Interviewer: The target is Chromosome X open reading frame 65 from Chinchilla lanigera: MFVFIKHGDNQQFLLNINCSVLLLMHYTRAKVGLRKRDIIDLCDEAGILKMFFMLKTPGEYASKFLTARNTYYVCKVERGAPGTRIENSYRAIVPLLKNPEPEVLDALRTQCEILERNRVKTLKIIEAKRVTTIESTVNLPVRSKSGRSDDHGPPPAPRKGLHFKTRVDFHGRRGHR

The starting antibody Fv, with heavy (HC) and light (LC) chains each numbered sequentially, is: VH: QVQLVQSGAEVKKPGSSVKVSCKASGGTLRDSLVSWVRQAPGQGLEWMGWIFPVLDVTNYAQKFQGRVIITADESSNTAYMELNSLKSEDTAVYYCAKIELFNEEIYKSDDAPPKIIWGQGTMVTVSS VL: DIVLTQTPLSLPVSLGDQASISCRSSQSLVLSDGNNNLHWYLQKPGQSPKLLIYKASNRESGVPDRFSGSGSGTDFTLKISRVEAEDLGVYFCSQGLNGLPWTFGAGTKLELK

A model of the two together, with the target as the first chain:
Amino acid sequence: MFVFIKHGDNQQFLLNINCSVLLLMHYTRAKVGLRKRDIIDLCDEAGILKMFFMLKTPGEYASKFLTARNTYYVCKVERGAPGTRIENSYRAIVPLLKNPEPEVLDALRTQCEILERNRVKTLKIIEAKRVTTIESTVNLPVRSKSGRSDDHGPPPAPRKGLHFKTRVDFHGRRGHR
Amino acid sequence: QVQLVQSGAEVKKPGSSVKVSCKASGGTLRDSLVSWVRQAPGQGLEWMGWIFPVLDVTNYAQKFQGRVIITADESSNTAYMELNSLKSEDTAVYYCAKIELFNEEIYKSDDAPPKIIWGQGTMVTVSS
Amino acid sequence: DIVLTQTPLSLPVSLGDQASISCRSSQSLVLSDGNNNLHWYLQKPGQSPKLLIYKASNRESGVPDRFSGSGSGTDFTLKISRVEAEDLGVYFCSQGLNGLPWTFGAGTKLELK
């Protein structure tokens, strides 16, 4: 079982999907000349991301998420500069294509904005919870521990249903041309 | 034709370490998955871990995490498995296996079998 | 990790007998394309394993037609219609070759009575 991966200037290779998502993603990095620490994903021809970079179970077979003989694009997930306050932000999701279709670029941009918005929303919920905990312990200054969630690191793996079943919802299509 | 040749048998004392080599000829290990599997006398096969040499990425079985180190040297086309803090229950034949997951000509067919090239095995005996 | 349970662990036979070996998986091995990702190997003394059956039911090239695999999901069977001397050895079922934890059944020793 295999899929087509398109990249660069009309280049492509076959990708074996009868393997774990973990191993498939490492092979893909090697094949397109990226490093093991580079954060990547795949998207379909409409630009809908598979969210492999946040998958909680990367040992799952890739064939659970990819359709044999379909075409996918490699996307690089760009985060904030290392060592800065924004190192965990989602800056861009860039397809490794010389001339990507505008619809794909728009879909990737929209998904990147949703990812960053959700990250910021999660941080605000954690901060509100931390403030509430501080207020409830004002009369008890000797609290032995306080829970704190880090504001960096990828969010949980995406739910496969919406991202794998409703491509039209992510295309932003206006109808026809 | 690809072949894997492993280093010779070893006799070790408890608490010591062993490093088994696996040299490929007739093909490269660079773009292949290289797995290590052991078999105690009269027992079944037990997966220890794998390396993907081109990116120097490893994955270890939970049982061996902290005791096994798998490496590869691209210039010599050789993979290595080092097992530390040996015990008598580590007495086994140790196999390397080159797994062809990414050769397009093999998996282009939907009916293609998995392609594995095994080393000949290395007997490691741990005794006092 | 996915556990594979083989039965029997020892199978004494006479030449010409039919042999049947069971492999049960702790989880379904059905892939999204309907294939079962279970493989059968024969290991002869002093040798590395040799692939016999892949994806539950497909014979590897050069494997005699007296070998057949069947089953789906969690229950799999390897059959030898007429055992020959060259068939003696240890049979393993296996899954997870492709970068998952690679797991094996305990093995079934096919031996002469």
């Amino acid at each position: 079982m295999f899929v087509f991966i398109k990249h660069g200037d009309n280049q492509q290779f076959l990708l074996n999907i009868n393997c774990s998502v973990l191993l498939l993603m490492h092979y893909t990095r090697a094949k397109v000349g990226l490093r093991k620490r580079d954060i990547i994903d795949l998207c379909d021809e409409a630009g809908i991301l598979k969210m492999f970079f946040m998958l909680k179970t990367p040992g799952e077979y890739a064939s659970k998420f990819l359709t044999a003989r379909n075409t996918y694009y490699v996307c690089k997930v760009e985060r904030g500069a290392p060592g800065t306050r924004i190192e965990n932000s989602y800056r861009a999701i860039v397809p490794l294509l010389k001339n990507p279709e505008p619809e794909v670029l728009d879909a990737l941009r929209t998904q990147c904005e949703i990812l960053e918005r959700n990250r910021v929303k999660t941080l605000k919920i954690i901060e509100a919870k931390r403030v509430t905990t501080i207020e409830s312990t004002v009369n008890l200054p000797v609290r032995s521990k306080s829970g704190r969630s880090d504001d960096h690191g990828p969010p949980p793996a995406p739910r496969k249903g919406l991202h794998f079943k409703t491509r039209v919802d992510f295309h932003g299509r206006r109808g026809h041309r | 034709q690809v072949q894997l040749v492993q280093s010779g048998a070893e006799v070790k004392k408890p608490g010591s370490s062993v490093k088994v080599s696996c040299k490929a000829s007739g093909g490269t290990l660079r773009d292949s998955l290289v797995s290590w599997v052991r078999q105690a006398p009269g027992q079944g096969l037990e997966w220890m871990g794998w390396i993907f040499p081109v990116l120097d990425v490893t994955n270890y079985a939970q049982k061996f995490q902290g005791r096994v180190i798998i490496t590869a040297d691209e210039s010599s086309n050789t993979a290595y498995m080092e097992l530390n803090s040996l015990k008598s229950e580590d007495t086994a034949v140790y196999y390397c296996a080159k797994i062809e997951l990414f050769n397009e000509e093999i998996y282009k067919s939907d009916d293609a079998p998995p392609k594995i090239i095994w080393g000949q095995g290395t007997m490691v005996t741990v005794s006092s | 990790d996915i556990v594979l349970t083989q039965t029997p662990l020892s199978l004494p036979v006479s030449l010409g007998d039919q042999a049947s070996i069971s492999c049960r998986s702790s989880q379904s091995l059905v892939l999204s394309d309907g294939n079962n990702n279970l493989h059968w190997y024969l290991q002869k003394p002093g040798q590395s394993p040799k692939l016999l059956i892949y994806k539950a039911s497909n014979r590897e090239s050069g494997v005699p037609d007296r070998f057949s695999g069947s089953g789906s999901g969690t229950d799999f069977t390897l059959k030898i219609s007429r055992v020959e001397a060259e068939d003696l050895g240890v049979y393993f079922c296996s899954q997870g070759l492709n970068g998952l934890p690679w797991t094996f059944g305990a093995g079934t020793k096919l031996e002469l009575k």

Designer: All structures and binding effects here come from computation, not measurement.

Interviewer: What happens with LC glycine 96 to proline? The glycine only grazes target Tyr61.

Designer: Predicted binding is essentially unchanged, so the starting design remains the current lead. Proline makes no lasting contact, and small gains and losses elsewhere may cancel.

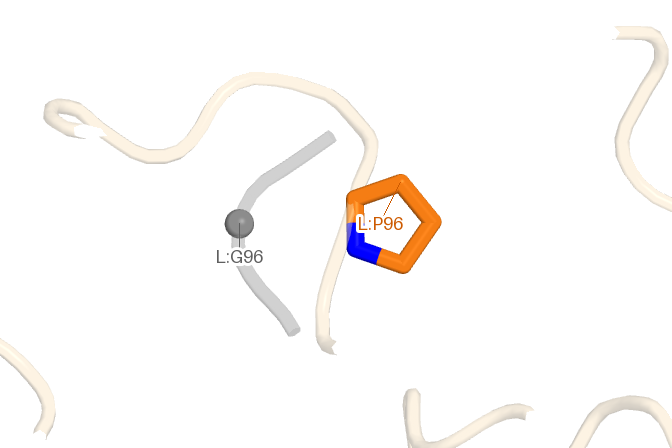
LC glycine 96 to proline, old side chain gray and new orange, with no target residue (otherwise blue) near enough to draw. In every panel, a dashed line is a polar contact in that particular model; the text counts only contacts that most of the models share.

Interviewer: Next come HC leucine 55 to tyrosine, HC aspartate 110 to glycine and LC asparagine 98 to tyrosine. On the target, the leucine touches His26, Ala30 and Lys36, the aspartate pairs with Arg69, and the asparagine contacts Asn18 through Ser20.

Designer: Predicted affinity falls. HC Tyr55 hydrogen-bonds to target His26 and Arg29, but the pose shifts, the salt bridge disappears and packing on target Leu23 thins. Those losses probably outweigh the gains.

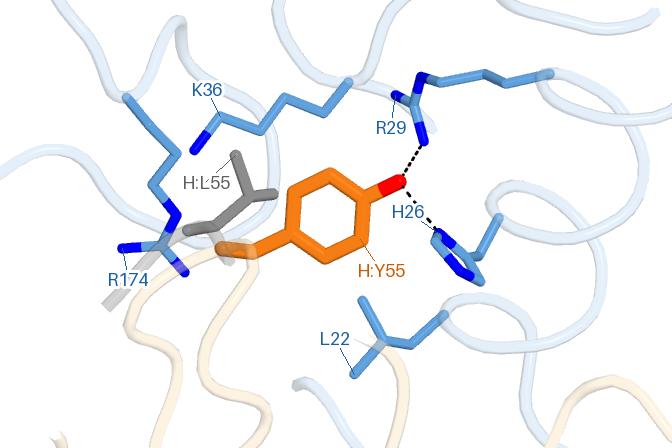
HC leucine 55 to tyrosine, with target Leu22, His26, Arg29 and Lys36.

Interviewer: What about HC phenylalanine 52 to tryptophan, HC aspartate 110 to leucine and LC leucine 100 to phenylalanine? The originals contact target His26 and Tyr27; Arg69; and Ser20, Gly59 and Tyr61, respectively.

Designer: This mutant is far less likely to bind, by the model. It has no reliable placement, so contacts cannot identify the cause.

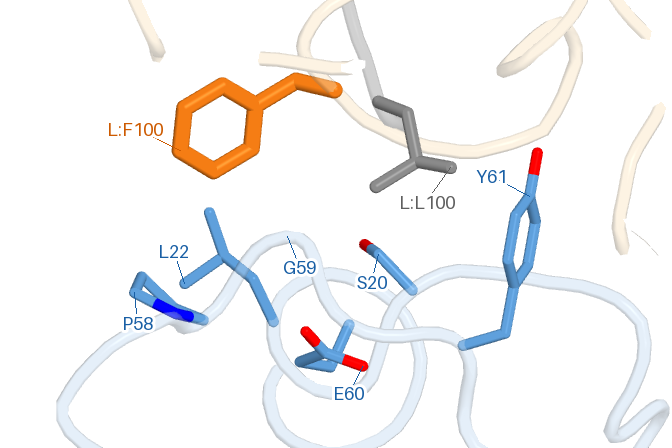
LC leucine 100 to phenylalanine, with target Ser20, Gly59 and Tyr61.

Interviewer: Take HC phenylalanine 102 to proline, HC tyrosine 107 to arginine and LC leucine 31 to isoleucine. The phenylalanine rests on target Leu23 and Tyr27, the tyrosine on Phe2 and Leu14 through Asn16, and the leucine on Tyr61.

Designer: Predicted binding is sharply reduced, with no trustworthy pose. Removing two aromatic rings from largely hydrophobic surfaces is a plausible reason.

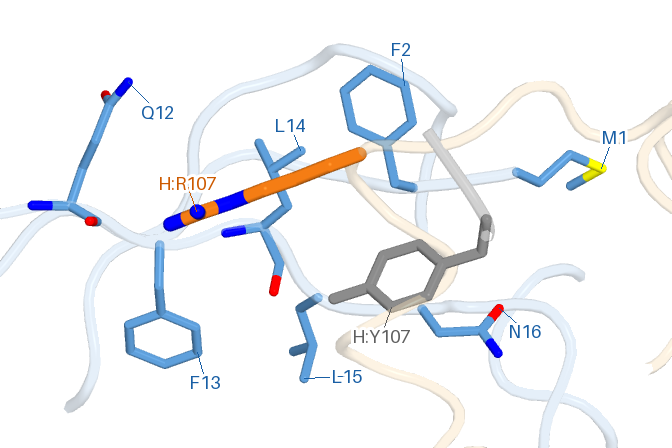
HC tyrosine 107 to arginine, with target Phe2, Leu14, Leu15 and Asn16.

Interviewer: And HC phenylalanine 52 to aspartate with LC leucine 100 to phenylalanine? Again, the old side chains meet target His26 and Tyr27, and target Ser20, Gly59 and Tyr61.

Designer: Predicted affinity rises, making this the current lead. HC Asp52 hydrogen-bonds to target His26, while LC Phe100 lies against target Gly59 and bonds to it backbone to backbone. The binder repositions, letting HC Asp31 pair with target Lys36. These polar links may help, though neither swap is tested alone.

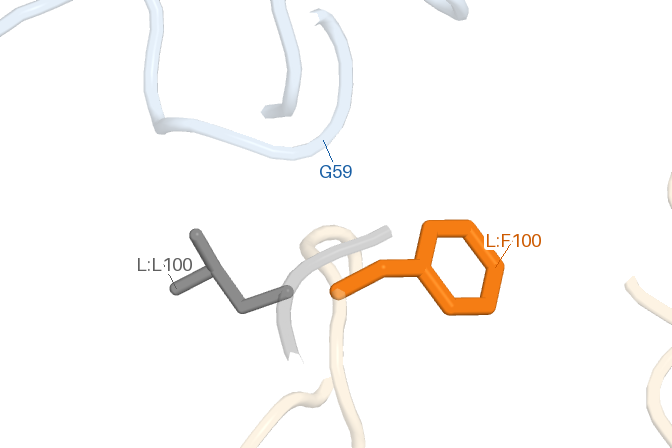
LC leucine 100 to phenylalanine, with target Gly59.

Interviewer: Now HC leucine 55 to tyrosine, HC phenylalanine 102 to tyrosine and LC glycine 96 to tryptophan. In the current lead, these touch target His26 and Arg37; His26 and Ala30; and Tyr61, through a backbone hydrogen bond.

Designer: The modelled interaction gets much weaker, and no dependable complex emerges. All three residues grow, so crowding is possible, but that is a guess.

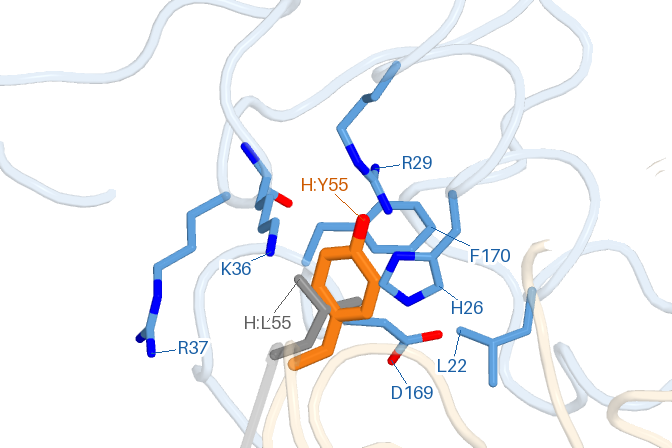
HC leucine 55 to tyrosine, with target His26, Arg29, Lys36 and Arg37.

Interviewer: How about HC aspartate 31 to leucine, aspartate 52 to phenylalanine and leucine 55 to aspartate? They presently pair with target Lys36, hydrogen-bond to His26, and lean on His26 and Arg37, respectively.

Designer: The combination is expected to enhance affinity and becomes the current lead. In a shifted pose, HC Leu31 meets target Tyr27, and the restored HC Phe52 covers target Leu23, His26 and Tyr27. HC Asp55 hydrogen-bonds to target His26 and forms a salt bridge with Arg29. The likely benefit is matched chemistry: hydrophobic groups on the helix's greasy face, and an acid at its basic edge.

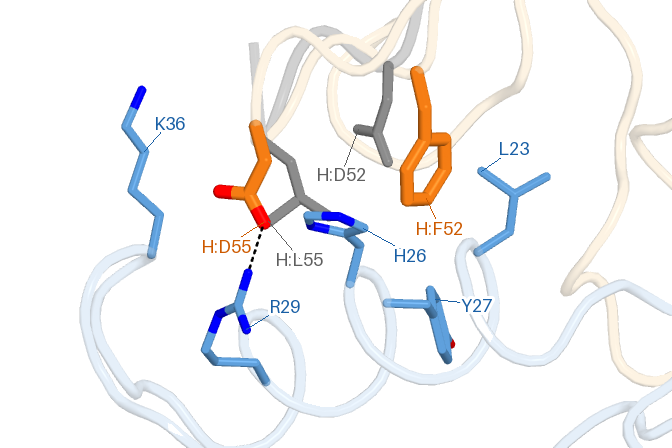
HC leucine 55 to aspartate and aspartate 52 to phenylalanine, with target Leu23, His26, Tyr27, Arg29 and Lys36.

Interviewer: What does LC leucine 97 to glycine do? The leucine has no consistent target contact.

Designer: Predicted binding is improved, and this mutant takes over as the current lead. Glycine makes no steady contact either, and a little packing is lost elsewhere, so contacts don't explain it. Perhaps the loop settles more easily with glycine's flexibility.

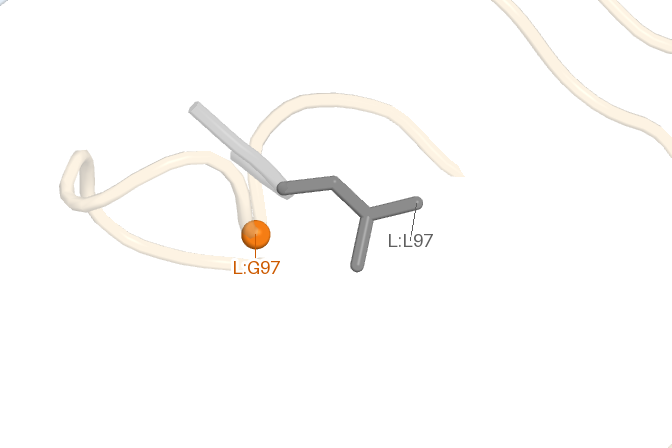
LC leucine 97 to glycine, with no target residue close enough to draw.

Interviewer: Consider HC leucine 31 to valine, phenylalanine 102 to methionine and aspartate 110 to glutamate. The leucine touches target Tyr27, and the aspartate brushes Met1. The phenylalanine now nestles among target Leu15, Asn16, Cys19, Leu23, Leu24 and Tyr27.

Designer: Predicted affinity falls steeply. The pose moves, and HC Met102 retains only target Cys19 and Tyr27. HC Val31 still reaches target Tyr27, and HC Glu110 pairs with target Arg69, but that apparently cannot replace a ring filling a hydrophobic pocket.

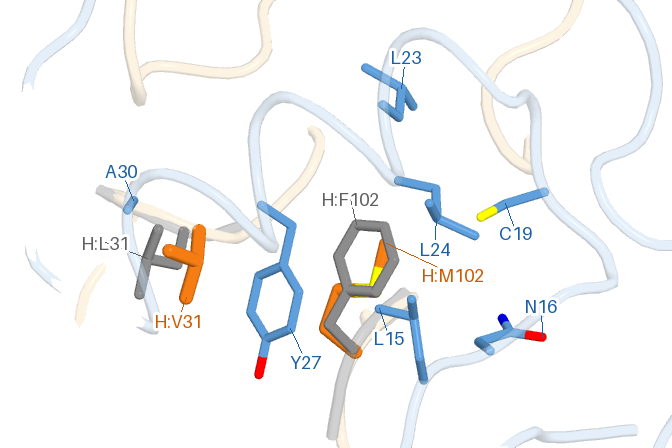
HC phenylalanine 102 to methionine and leucine 31 to valine, with target Leu15, Cys19, Leu23, Leu24 and Tyr27.

Interviewer: And LC glycine 99 to tryptophan, where the glycine skims target Leu23?

Designer: The modelled interaction gets weaker. Tryptophan touches target Ser20, Leu23 and Gly59, hydrogen-bonding to the Gly59 backbone. However, HC Tyr107 loses target Phe2 and Leu14, suggesting that bulk here disturbs contacts elsewhere.

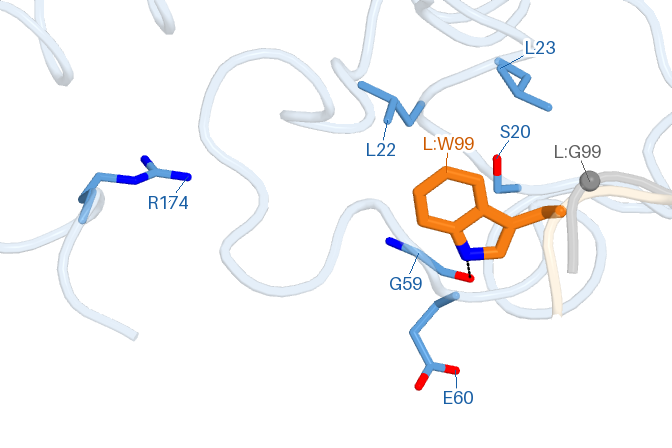
LC glycine 99 to tryptophan, with target Ser20, Leu23 and Gly59.

Interviewer: Next are HC aspartate 55 to tyrosine and LC asparagine 98 to tyrosine. The aspartate engages target His26, Arg29 and Lys36, and the asparagine hydrogen-bonds to target Tyr61.

Designer: These swaps are expected to reduce affinity greatly. HC Tyr55 spreads across the same patch and bonds to its backbone, but cannot form the salt bridge. LC Tyr98 trades target Tyr61 for a backbone bond with Ser20, and HC Tyr107 again loses target Phe2 and Leu14. Broader contact seems a poor substitute for those specific pairings.

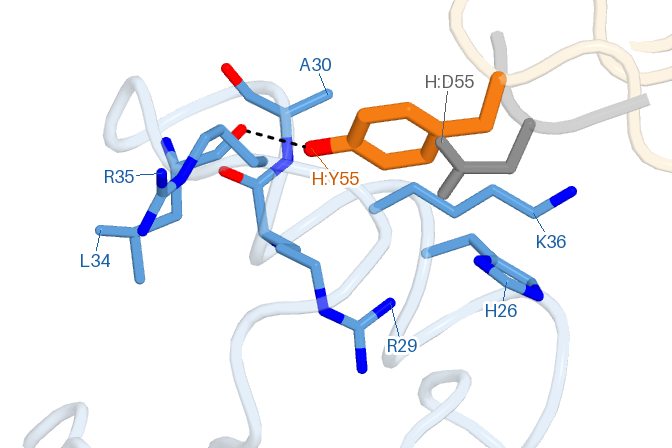
HC aspartate 55 to tyrosine, with target His26, Arg29, Ala30 and Lys36.

Interviewer: What about LC glycine 99 to lysine, at that spot just beside target Leu23?

Designer: By the model, it is much less likely to bind. Lysine contacts target Tyr61, while neighbouring LC Phe100 comes away from target Cys19 and Ser20. Together with the tryptophan result, this suggests little tolerance for a large side chain here.

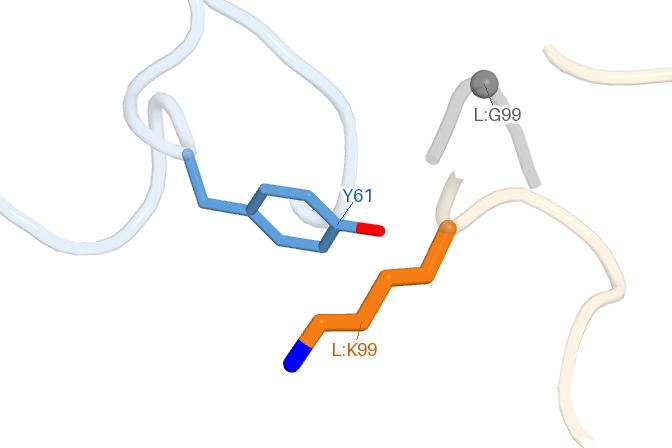
LC glycine 99 to lysine, with target Tyr61.

Interviewer: Take HC leucine 31 to aspartate, HC tyrosine 107 to valine and LC aspartate 33 to asparagine. On the target, the leucine meets Tyr27, the tyrosine covers Phe2 and Leu14 through Asn16 while bonding to the Leu14 backbone, and the aspartate touches Met1 and bonds to Asn18.

Designer: Predicted binding is greatly reduced. Both hydrogen bonds vanish, HC Val107 misses target Leu15, and HC Asp31 puts a charge against target Tyr27. Each could contribute.

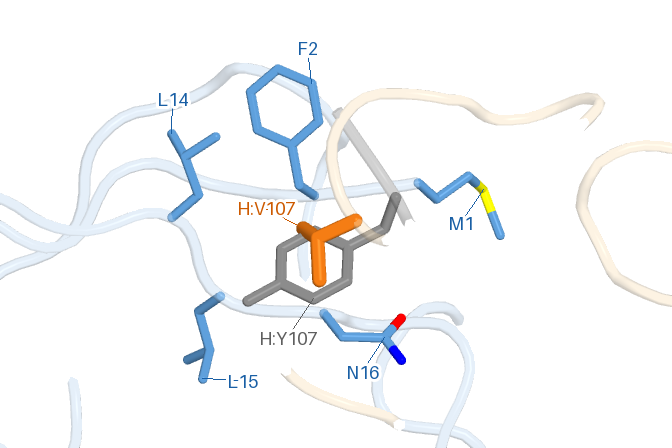
HC tyrosine 107 to valine, with target Phe2, Leu14, Leu15 and Asn16.

Interviewer: And HC valine 57 to leucine, HC tyrosine 107 to tryptophan and LC aspartate 33 to methionine? The valine touches target His26, and the others have the contacts just described.

Designer: Predicted affinity falls. HC Leu57 adds target Leu22, and HC Trp107 preserves the tyrosine's packing, but the hydrogen bonds to target Leu14 and Asn18 are again missing. Hydrophobic coverage alone appears insufficient.

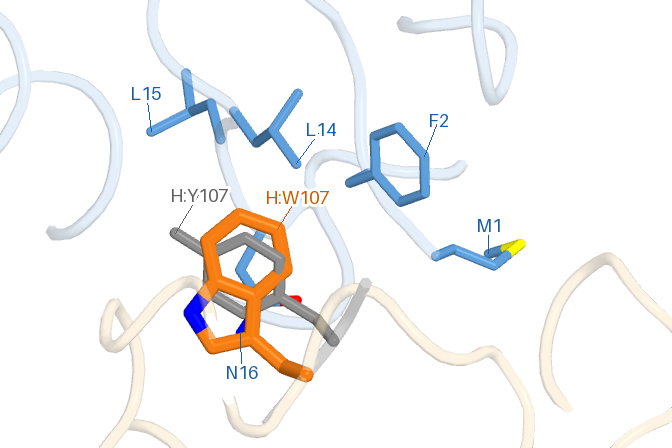
HC tyrosine 107 to tryptophan, with target Phe2, Leu14, Leu15 and Asn16.

Interviewer: What of HC aspartate 55 to methionine and phenylalanine 102 to serine? The aspartate bonds with target His26, Arg29 and Lys36, and the phenylalanine fills the pocket around target Leu23 and Tyr27.

Designer: The modelled interaction gets far weaker. HC Met55 packs nearby without those polar bonds, and HC Ser102 scarcely reaches target Tyr27. The pose shifts, and HC Leu101 and Glu104 lose hydrogen bonds to target Asn16 and Leu14. Two anchors have probably gone at once.

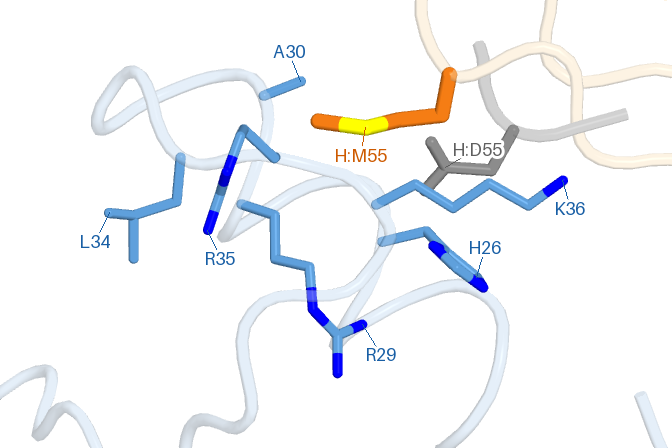
HC aspartate 55 to methionine, with target His26, Arg29, Ala30 and Lys36.

Interviewer: Which design is best overall?

Designer: The one carrying HC aspartate 31 to leucine, HC leucine 55 to aspartate, LC leucine 97 to glycine and LC leucine 100 to phenylalanine. Its predicted binding is far better than the starting design's, with a confidently modelled interface.

Its sequence is: VH: QVQLVQSGAEVKKPGSSVKVSCKASGGTLRLSLVSWVRQAPGQGLEWMGWIFPVDDVTNYAQKFQGRVIITADESSNTAYMELNSLKSEDTAVYYCAKIELFNEEIYKSDDAPPKIIWGQGTMVTVSS VL: DIVLTQTPLSLPVSLGDQASISCRSSQSLVLSDGNNNLHWYLQKPGQSPKLLIYKASNRESGVPDRFSGSGSGTDFTLKISRVEAEDLGVYFCSQGGNGFPWTFGAGTKLELK

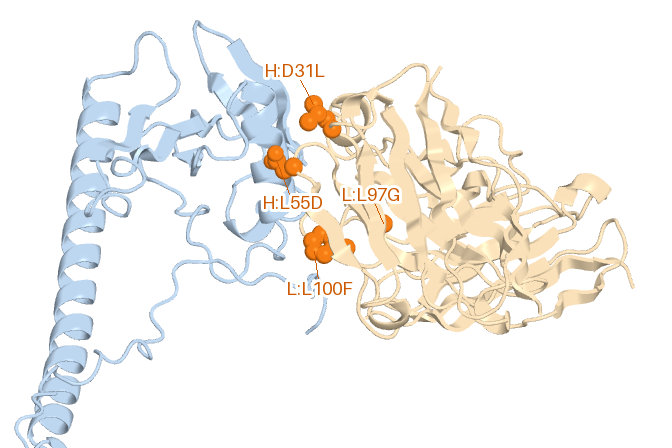
The final complex, target pale blue and binder pale orange, with side chains that differ from the start as orange spheres.

Interviewer: So what does this target want from a binder?

Designer: The predictions favor hydrophobic cover over target Leu23 and Tyr27, with phenylalanine at HC 102 filling the pocket and HC Phe52 and Leu31 alongside. They favor aspartate at HC 55, facing target His26 and Arg29, and tyrosine at HC 107, packing and hydrogen-bonding along the strand at target Leu14. The best model also has LC Phe100 against target Cys19, Ser20 and Tyr61, with LC Asp33 and Asn98 bonding to target Asn18 and Tyr61. Most of these preferences are inferred from combined swaps, whereas single swaps support glycine at LC 97 and LC 99.

The predictions argue against large side chains at LC 99, replacing the ring at HC 102, and trading well-placed hydrogen bonds or the target Arg29 salt bridge for extra bulk.